Engineer: The target is an endonuclease, with this sequence: MRYYVYVLKSKKGGRLYKGLTQDLIKRISQDNNGENKSTKGFIPWELYHYEIFETRVEARSREKYFKSGSGREFLRALYDKGTFND

The starting nanobody, numbered sequentially along its chain, is: QLQLVESGGGLVQAGGSMRLSCAASGSIRNKNMGWHRQAPGKQRELVAAIRKEITYYDDSVKGRFTISRDNTKNTVYLQMNSLKVEDTAVYYCARLNKTFITADYWGQGTQVTVSS

Predicted starting complex, target first:
Amino acid sequence: MRYYVYVLKSKKGGRLYKGLTQDLIKRISQDNNGENKSTKGFIPWELYHYEIFETRVEARSREKYFKSGSGREFLRALYDKGTFND
Amino acid sequence: QLQLVESGGGLVQAGGSMRLSCAASGSIRNKNMGWHRQAPGKQRELVAAIRKEITYYDDSVKGRFTISRDNTKNTVYLQMNSLKVEDTAVYYCARLNKTFITADYWGQGTQVTVSS
Repeated sequence: MRYYVYVLKSKKGGRLYKGLTQDLIKRISQDNNGENKSTKGFIPWELYHYEIFETRVEARSREKYFKSGSGREFLRALYDKGTFND
Repeated sequence: QLQLVESGGGLVQAGGSMRLSCAASGSIRNKNMGWHRQAPGKQRELVAAIRKEITYYDDSVKGRFTISRDNTKNTVYLQMNSLKVEDTAVYYCARLNKTFITADYWGQGTQVTVSS
């Protein structure tokens, strides 16, 4: 079972969106097609970073970290050094 | 400029199988690759996509189609099983941008026709 903890970056102002899903590409497509109210205002979104977990518990812990101040600093450092997965 | 060349299309009976290939002129490693299709009179739609170990399938093909890649041959594949007349379309290989809804590069397309 695969869980994706992911970060999207809006091309409209650079806002970060952090989430957890089992179907990453579908979720990104849904967000960019305006199917999610929480992301609709800042379309388009680019995949910025993701990590894969075998359990929901591990994934939720990492998602919580990305939503924290320390997590934000980590993600900004990746951005300053280039895309982690690209 | 990246060039994408599809092959493997043709005529097949309903219930049959077909494998499409997309040869890229450059590296596809860590790139978002996809297959779109366009039926007569319809808009082009994303059928399947792949990035590294992550895959996507449109609900209409899930369980029947499989996207895969060979990074050493810079080639993306679409294995299509249990084909239906509704699968008749021109199939296009694409390199998707990071939004997964628009493509930076398109192939020329290959016709797939499923007869009853």

Analyst: All structures and binding outcomes here are predicted, not measured.

Engineer: How does Arg51Met, in the binder's CDR2, alter the interaction?

Analyst: The predicted interaction is greatly enhanced, and this variant becomes the template. Arg51 forms a salt bridge with target Asp86, whereas methionine packs against target Leu47 and Tyr50. Binder Glu53 loses contacts with target Arg2, Tyr50 and Ile52, but the new hydrophobic packing apparently outweighs these losses.

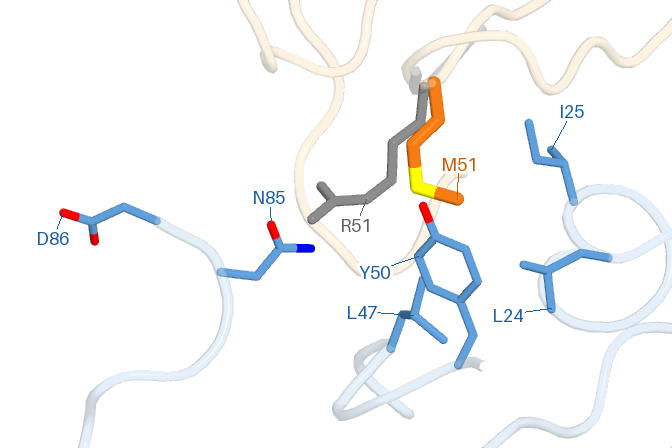
Arg51Met, with the old side chain gray, the new one orange, and target residues including Leu47, Tyr50 and Asp86 blue. These views use one predicted model apiece and draw its polar contacts as dashes; some don't hold up in repeat predictions, and the text doesn't count them.

Engineer: Would Ile101Glu, in CDR3, leave binding unaffected?

Analyst: No, predicted binding drops. Isoleucine touches target Ser29 and Asn32. Glutamate keeps Asn32 and hydrogen-bonds to the target's Asn33 backbone, but leaves Ser29. That bond may not repay the cost of partly burying a charge against this helix.

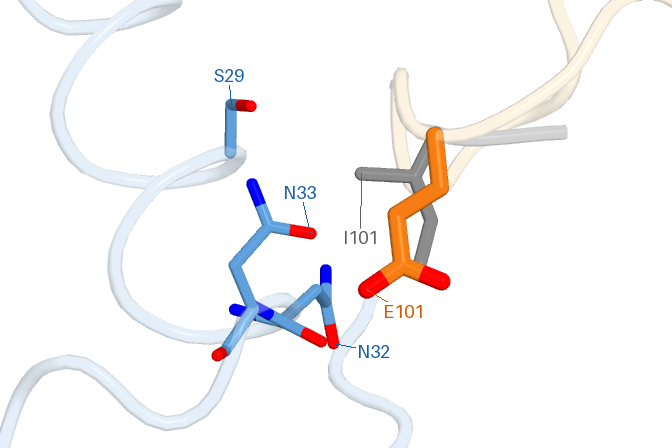
Ile101Glu beside target Ser29, Asn32 and Asn33.

Engineer: Would ordering Met51Ile give me a better binder?

Analyst: No, a worse one is predicted. Isoleucine rests on target Ile25 instead of Leu47 and Tyr50. It is still hydrophobic, but its shorter, branched side chain probably cannot reach those strand residues.

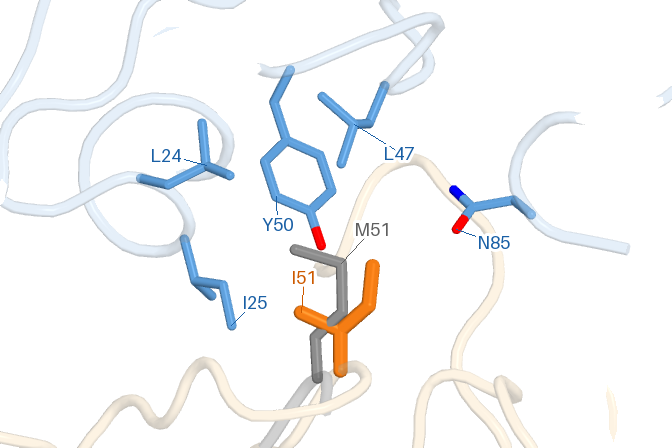
Met51Ile with target Ile25, Leu47 and Tyr50.

Engineer: Is Tyr56Arg, in CDR2, an upgrade or a downgrade?

Analyst: Neither; it is modelled as a sideways move, so the template keeps tyrosine. Both side chains lie against target Ile25 and Lys26. Arginine adds a salt bridge to target Asp23 but brings positive charge near that lysine, and the effects may cancel.

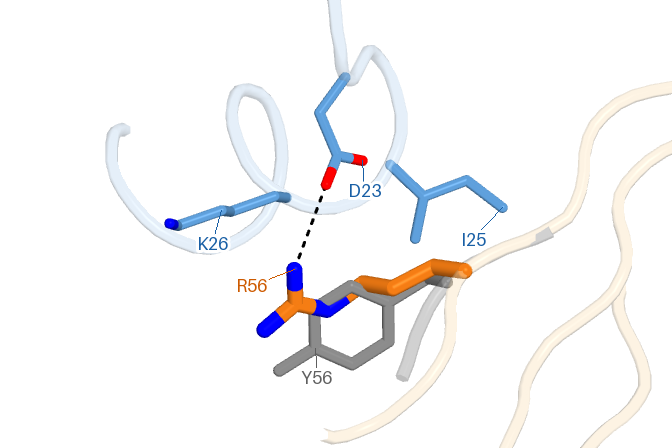
Tyr56Arg with target Asp23, Ile25 and Lys26.

Engineer: What does Met51Val do to the interaction?

Analyst: The computed interaction is diminished. Like isoleucine, valine trades target Leu47 and Tyr50 for Ile25. Binder Phe100 picks up the Leu47 contact, but that seems not to make up for a short side chain at 51.

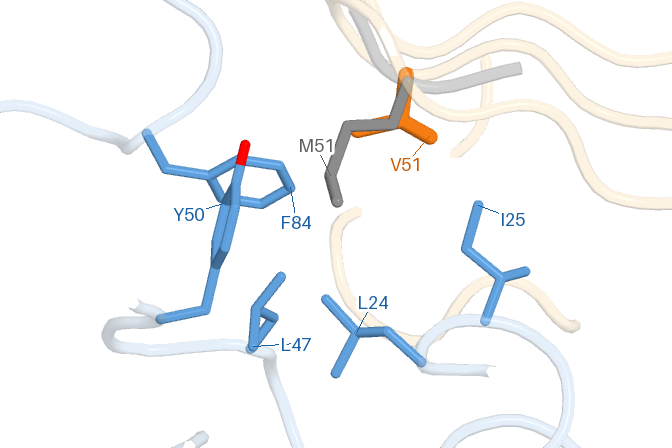
Met51Val with target Ile25, Leu47 and Tyr50.

Engineer: Is it true that Thr99Gly, in CDR3, leaves binding unaffected?

Analyst: No, binding is expected to drop. The backbone hydrogen bond to target Asn32 survives, but binder Ile101 loses touch with target Ser29. Glycine may make the loop too flexible to hold its neighbours in place.

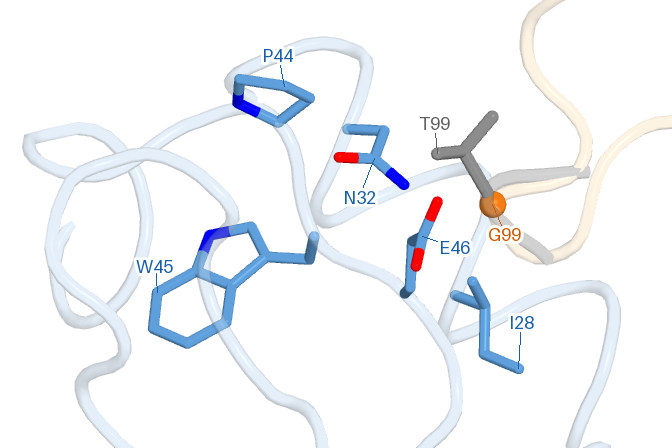
Thr99Gly near target Ile28, Asn32 and Trp45.

Engineer: Would Lys98Leu, also in CDR3, give me a better binder?

Analyst: No, an equivalent one is predicted, and lysine stays. Leucine retains the packing against target Glu46 and Asn85 and the backbone-to-backbone hydrogen bond with target Leu47. It gives up the charge and a hydrogen bond to the Asn85 backbone, so both appear dispensable.

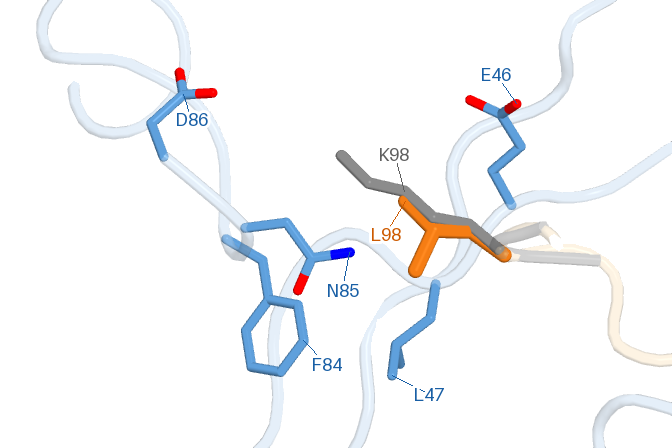
Lys98Leu with target Glu46, Leu47 and Asn85.

Engineer: Is Lys98Arg an upgrade or a downgrade?

Analyst: Neither, by the prediction, so the template stands. Arginine keeps the backbone bond with target Leu47, forms a salt bridge with Glu46, and bonds to the backbone of Asp86 instead of Asn85. Competition from water may limit what the charge pair contributes.

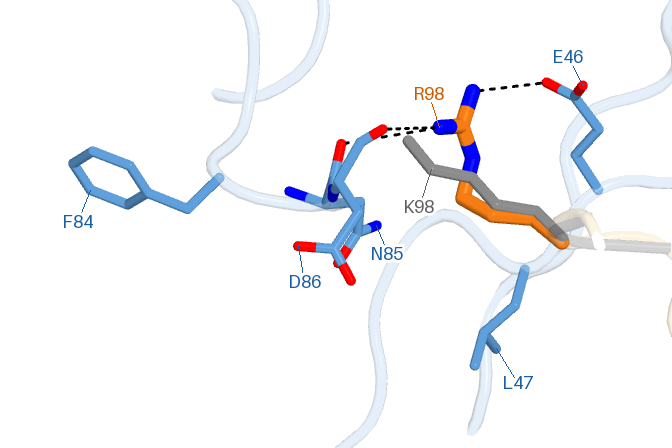
Lys98Arg with target Glu46, Leu47, Asn85 and Asp86.

Engineer: How does the CDR2 replacement Ile54Val alter the interaction?

Analyst: It leaves the modelled interaction about as strong, and isoleucine stays. Valine touches the same target residues, Tyr4, Ile25 and Tyr50, while binder Glu53 regains contact with target Arg2 and Ile52. The shared branch at the beta carbon probably preserves the fit.

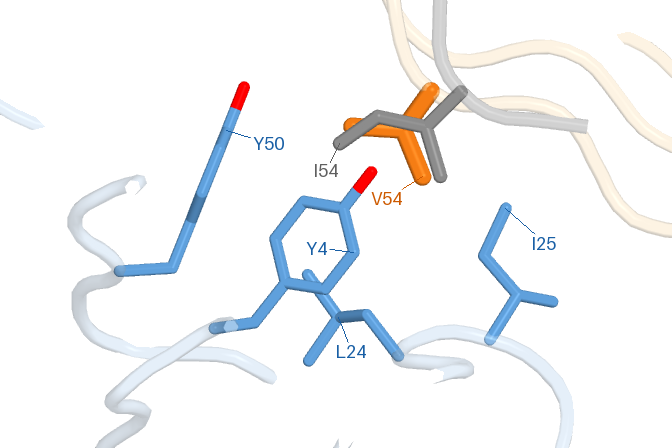
Ile54Val with target Tyr4, Ile25 and Tyr50.

Engineer: Would binding be unaffected by Thr99Ser?

Analyst: No, predicted binding falls. Serine keeps the backbone bond to target Asn32, but binder Met51 loses target Tyr50, and binder Lys98 its bond with target Leu47. The contacts at 99 itself don't explain the fall. Taken with glycine, it suggests that very small residues support this loop poorly.

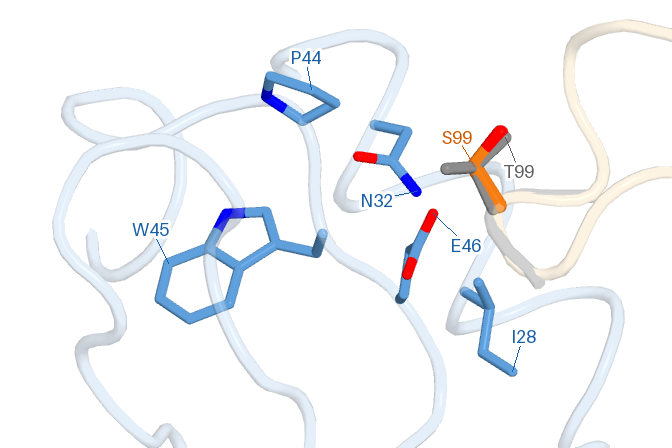
Thr99Ser near target Ile28, Asn32 and Trp45.

Engineer: Would ordering Glu53Tyr, in CDR2, improve on the template?

Analyst: No, the prediction is a worse binder. Glutamate only grazes target Arg2 and Ile52, while the tyrosine's backbone hydrogen-bonds to Arg2. The contacts offer no clear cause, though losing a negative charge near that arginine could matter.

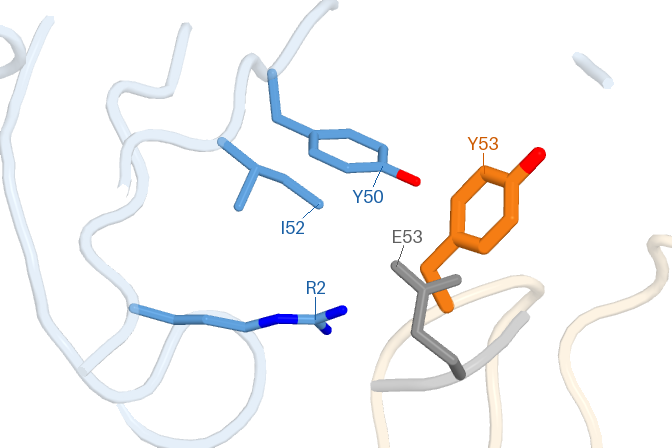
Glu53Tyr with target Arg2, Tyr50 and Ile52.

Engineer: For binding, is Tyr56Trp an upgrade or a downgrade?

Analyst: A large predicted downgrade. Tryptophan keeps target Ile25 and hydrogen-bonds to Asp23, but loses Lys26. Binder Ala49 and Ile54 also both come away from target Ile25, suggesting that the bulky double ring disrupts the packing around it.

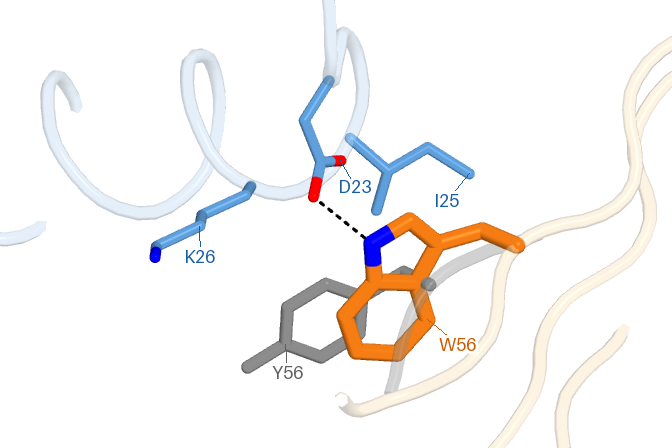
Tyr56Trp with target Asp23, Ile25 and Lys26.

Engineer: How does Thr99Phe change the interaction?

Analyst: Its computed strength is essentially unaltered, so threonine stays. Phenylalanine keeps the backbone bond to target Asn32 and packs against target Lys11, Asn32, Pro44, Trp45 and Glu46. Losses elsewhere, including binder Lys98's bond with target Leu47, may offset that. There is apparently room for bulk here, but no net reward.

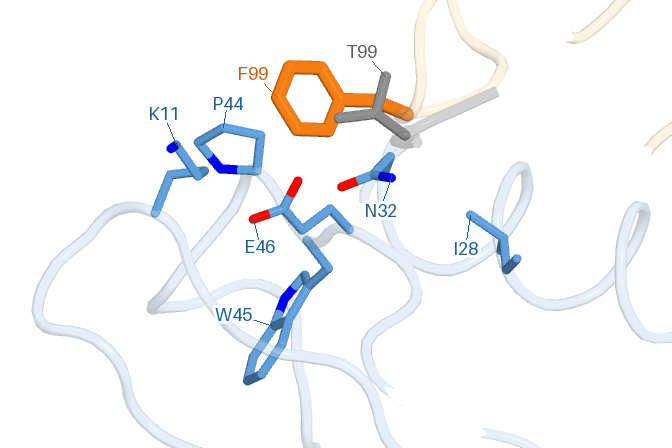
Thr99Phe with target Lys11, Asn32, Pro44, Trp45 and Glu46.

Engineer: Is it true that Ile54Pro leaves binding unaffected?

Analyst: No, modelled binding drops. Proline holds on to target Tyr4 and Tyr50 but loses Ile25. Its ring also restricts the backbone, which may keep CDR2 from spanning the target's strands and helix.

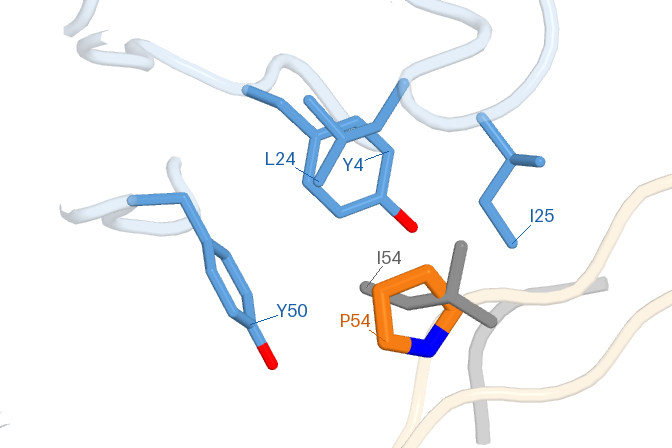
Ile54Pro with target Tyr4, Ile25 and Tyr50.

Engineer: Would Phe100Tyr, in CDR3, give me a better binder?

Analyst: No, a worse one is expected. Both rings sit against target Ile25 and Ile28, so the contacts don't account for it. The added hydroxyl may be costly to bury on this hydrophobic surface.

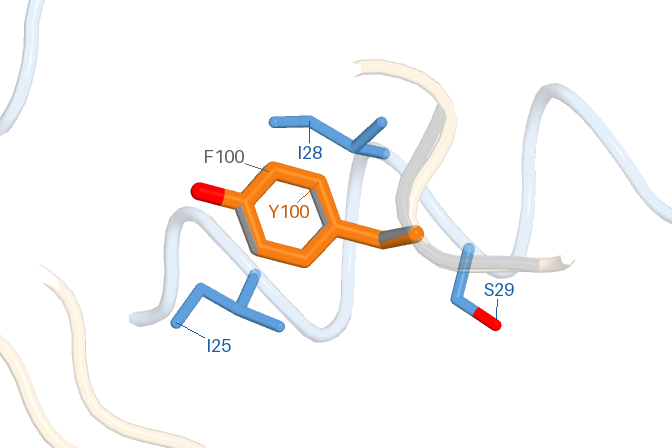
Phe100Tyr with target Ile25, Ile28 and Ser29.

Engineer: Is Asn30Asp, in CDR1, an upgrade or a downgrade?

Analyst: Neither; it is a predicted sideways move and is not carried forward. Asparagine just brushes target Asp86, and aspartate makes no lasting contact. The position is probably too peripheral to matter much.

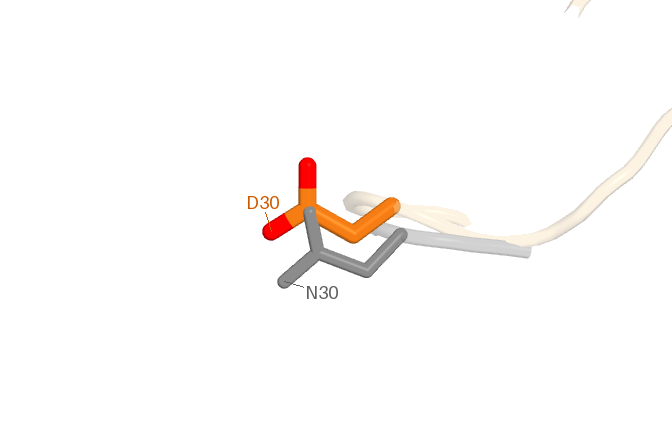
Asn30Asp, with no target residue close enough to draw.

Engineer: What does Met51Phe do to the interaction?

Analyst: It leaves the predicted strength about the same, and methionine stays. Phenylalanine reaches target Leu47 and Tyr50, as methionine does, and adds Phe84. This supports the idea that position 51 needs a hydrophobic side chain with enough reach.

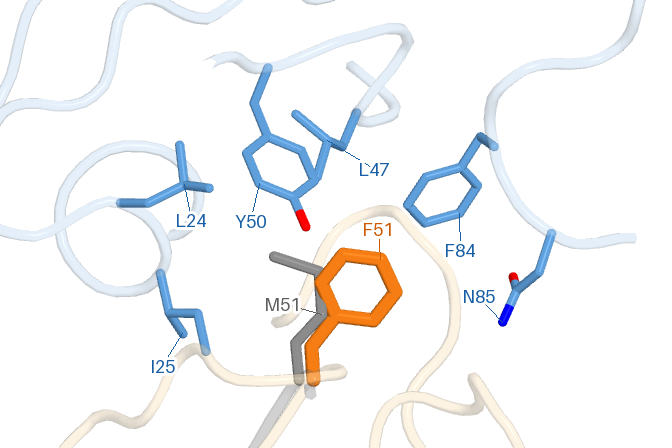
Met51Phe with target Leu47, Tyr50 and Phe84.

Engineer: Would Ile54Leu leave binding unaffected?

Analyst: No, computed binding drops sharply. Of target Tyr4, Ile25 and Tyr50, leucine retains only Tyr4. It has the same atoms as isoleucine but branches one carbon farther out. Since valine is tolerated, shape seems to matter more than size here.

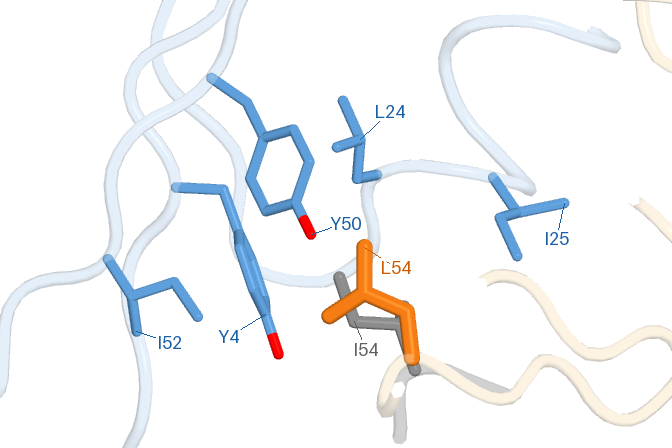
Ile54Leu with target Tyr4, Ile25 and Tyr50.

Engineer: Would ordering Ile101Thr give me a better binder than I have now?

Analyst: Yes, a better one is predicted, and it becomes the template. Threonine keeps target Asn32 and leaves Ser29. Binder Met51, Ile54 and Thr99 gain packing against target Ile25, Leu24 and Asn32 respectively, although Met51 loses target Tyr50 and binder Lys98 its bond with target Leu47. A small, neutral polar residue may suit this polar patch better than isoleucine or charged glutamate.

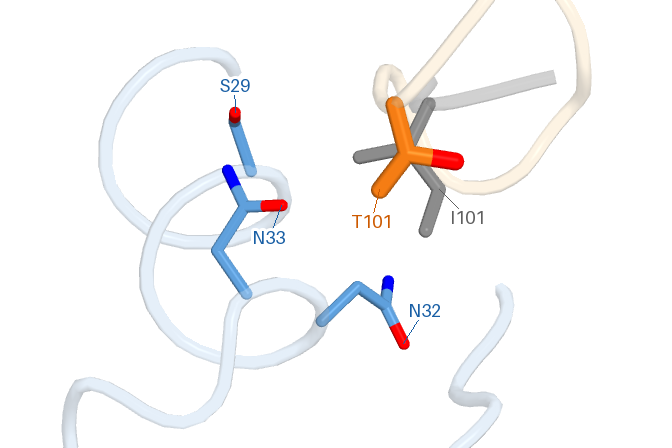
Ile101Thr beside target Ser29, Asn32 and Asn33.

Engineer: Which variant is best overall?

Analyst: Arg51Met+Ile101Thr is predicted to bind far better than the start, with moderate confidence in its modelled interface. Its sequence is: QLQLVESGGGLVQAGGSMRLSCAASGSIRNKNMGWHRQAPGKQRELVAAIMKEITYYDDSVKGRFTISRDNTKNTVYLQMNSLKVEDTAVYYCARLNKTFTTADYWGQGTQVTVSS

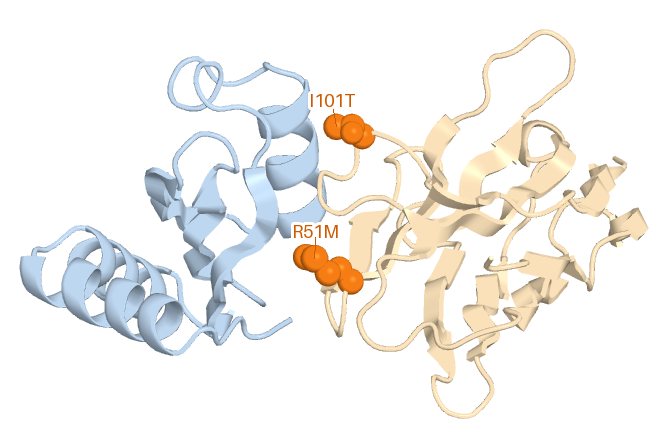
The final complex, with the target pale blue, the binder pale orange, and the Arg51Met+Ile101Thr side chains as orange spheres.

Engineer: What does this target want from a binder?

Analyst: The predictions favor hydrophobic cover over target Leu24, Ile25 and Ile28 on the helix, and Tyr4, Leu47 and Tyr50 on the strands. On the binder, that means methionine or phenylalanine at 51, beta-branched isoleucine or valine at 54, and phenylalanine at 100. Ala49 and a tyrosine or arginine at 56 complete the cluster around target Ile25. Beside target Asn32, they favor threonine at binder position 101 and threonine or phenylalanine at 99, while 30 and 98 tolerate the replacements tried.

They argue against arginine or short branched residues at 51, tyrosine at 53, leucine or proline at 54, tryptophan at 56, glycine or serine at 99, tyrosine at 100, and glutamate at 101. In these models, an extra hydrogen bond or salt bridge seems to count for less than a side chain that fits.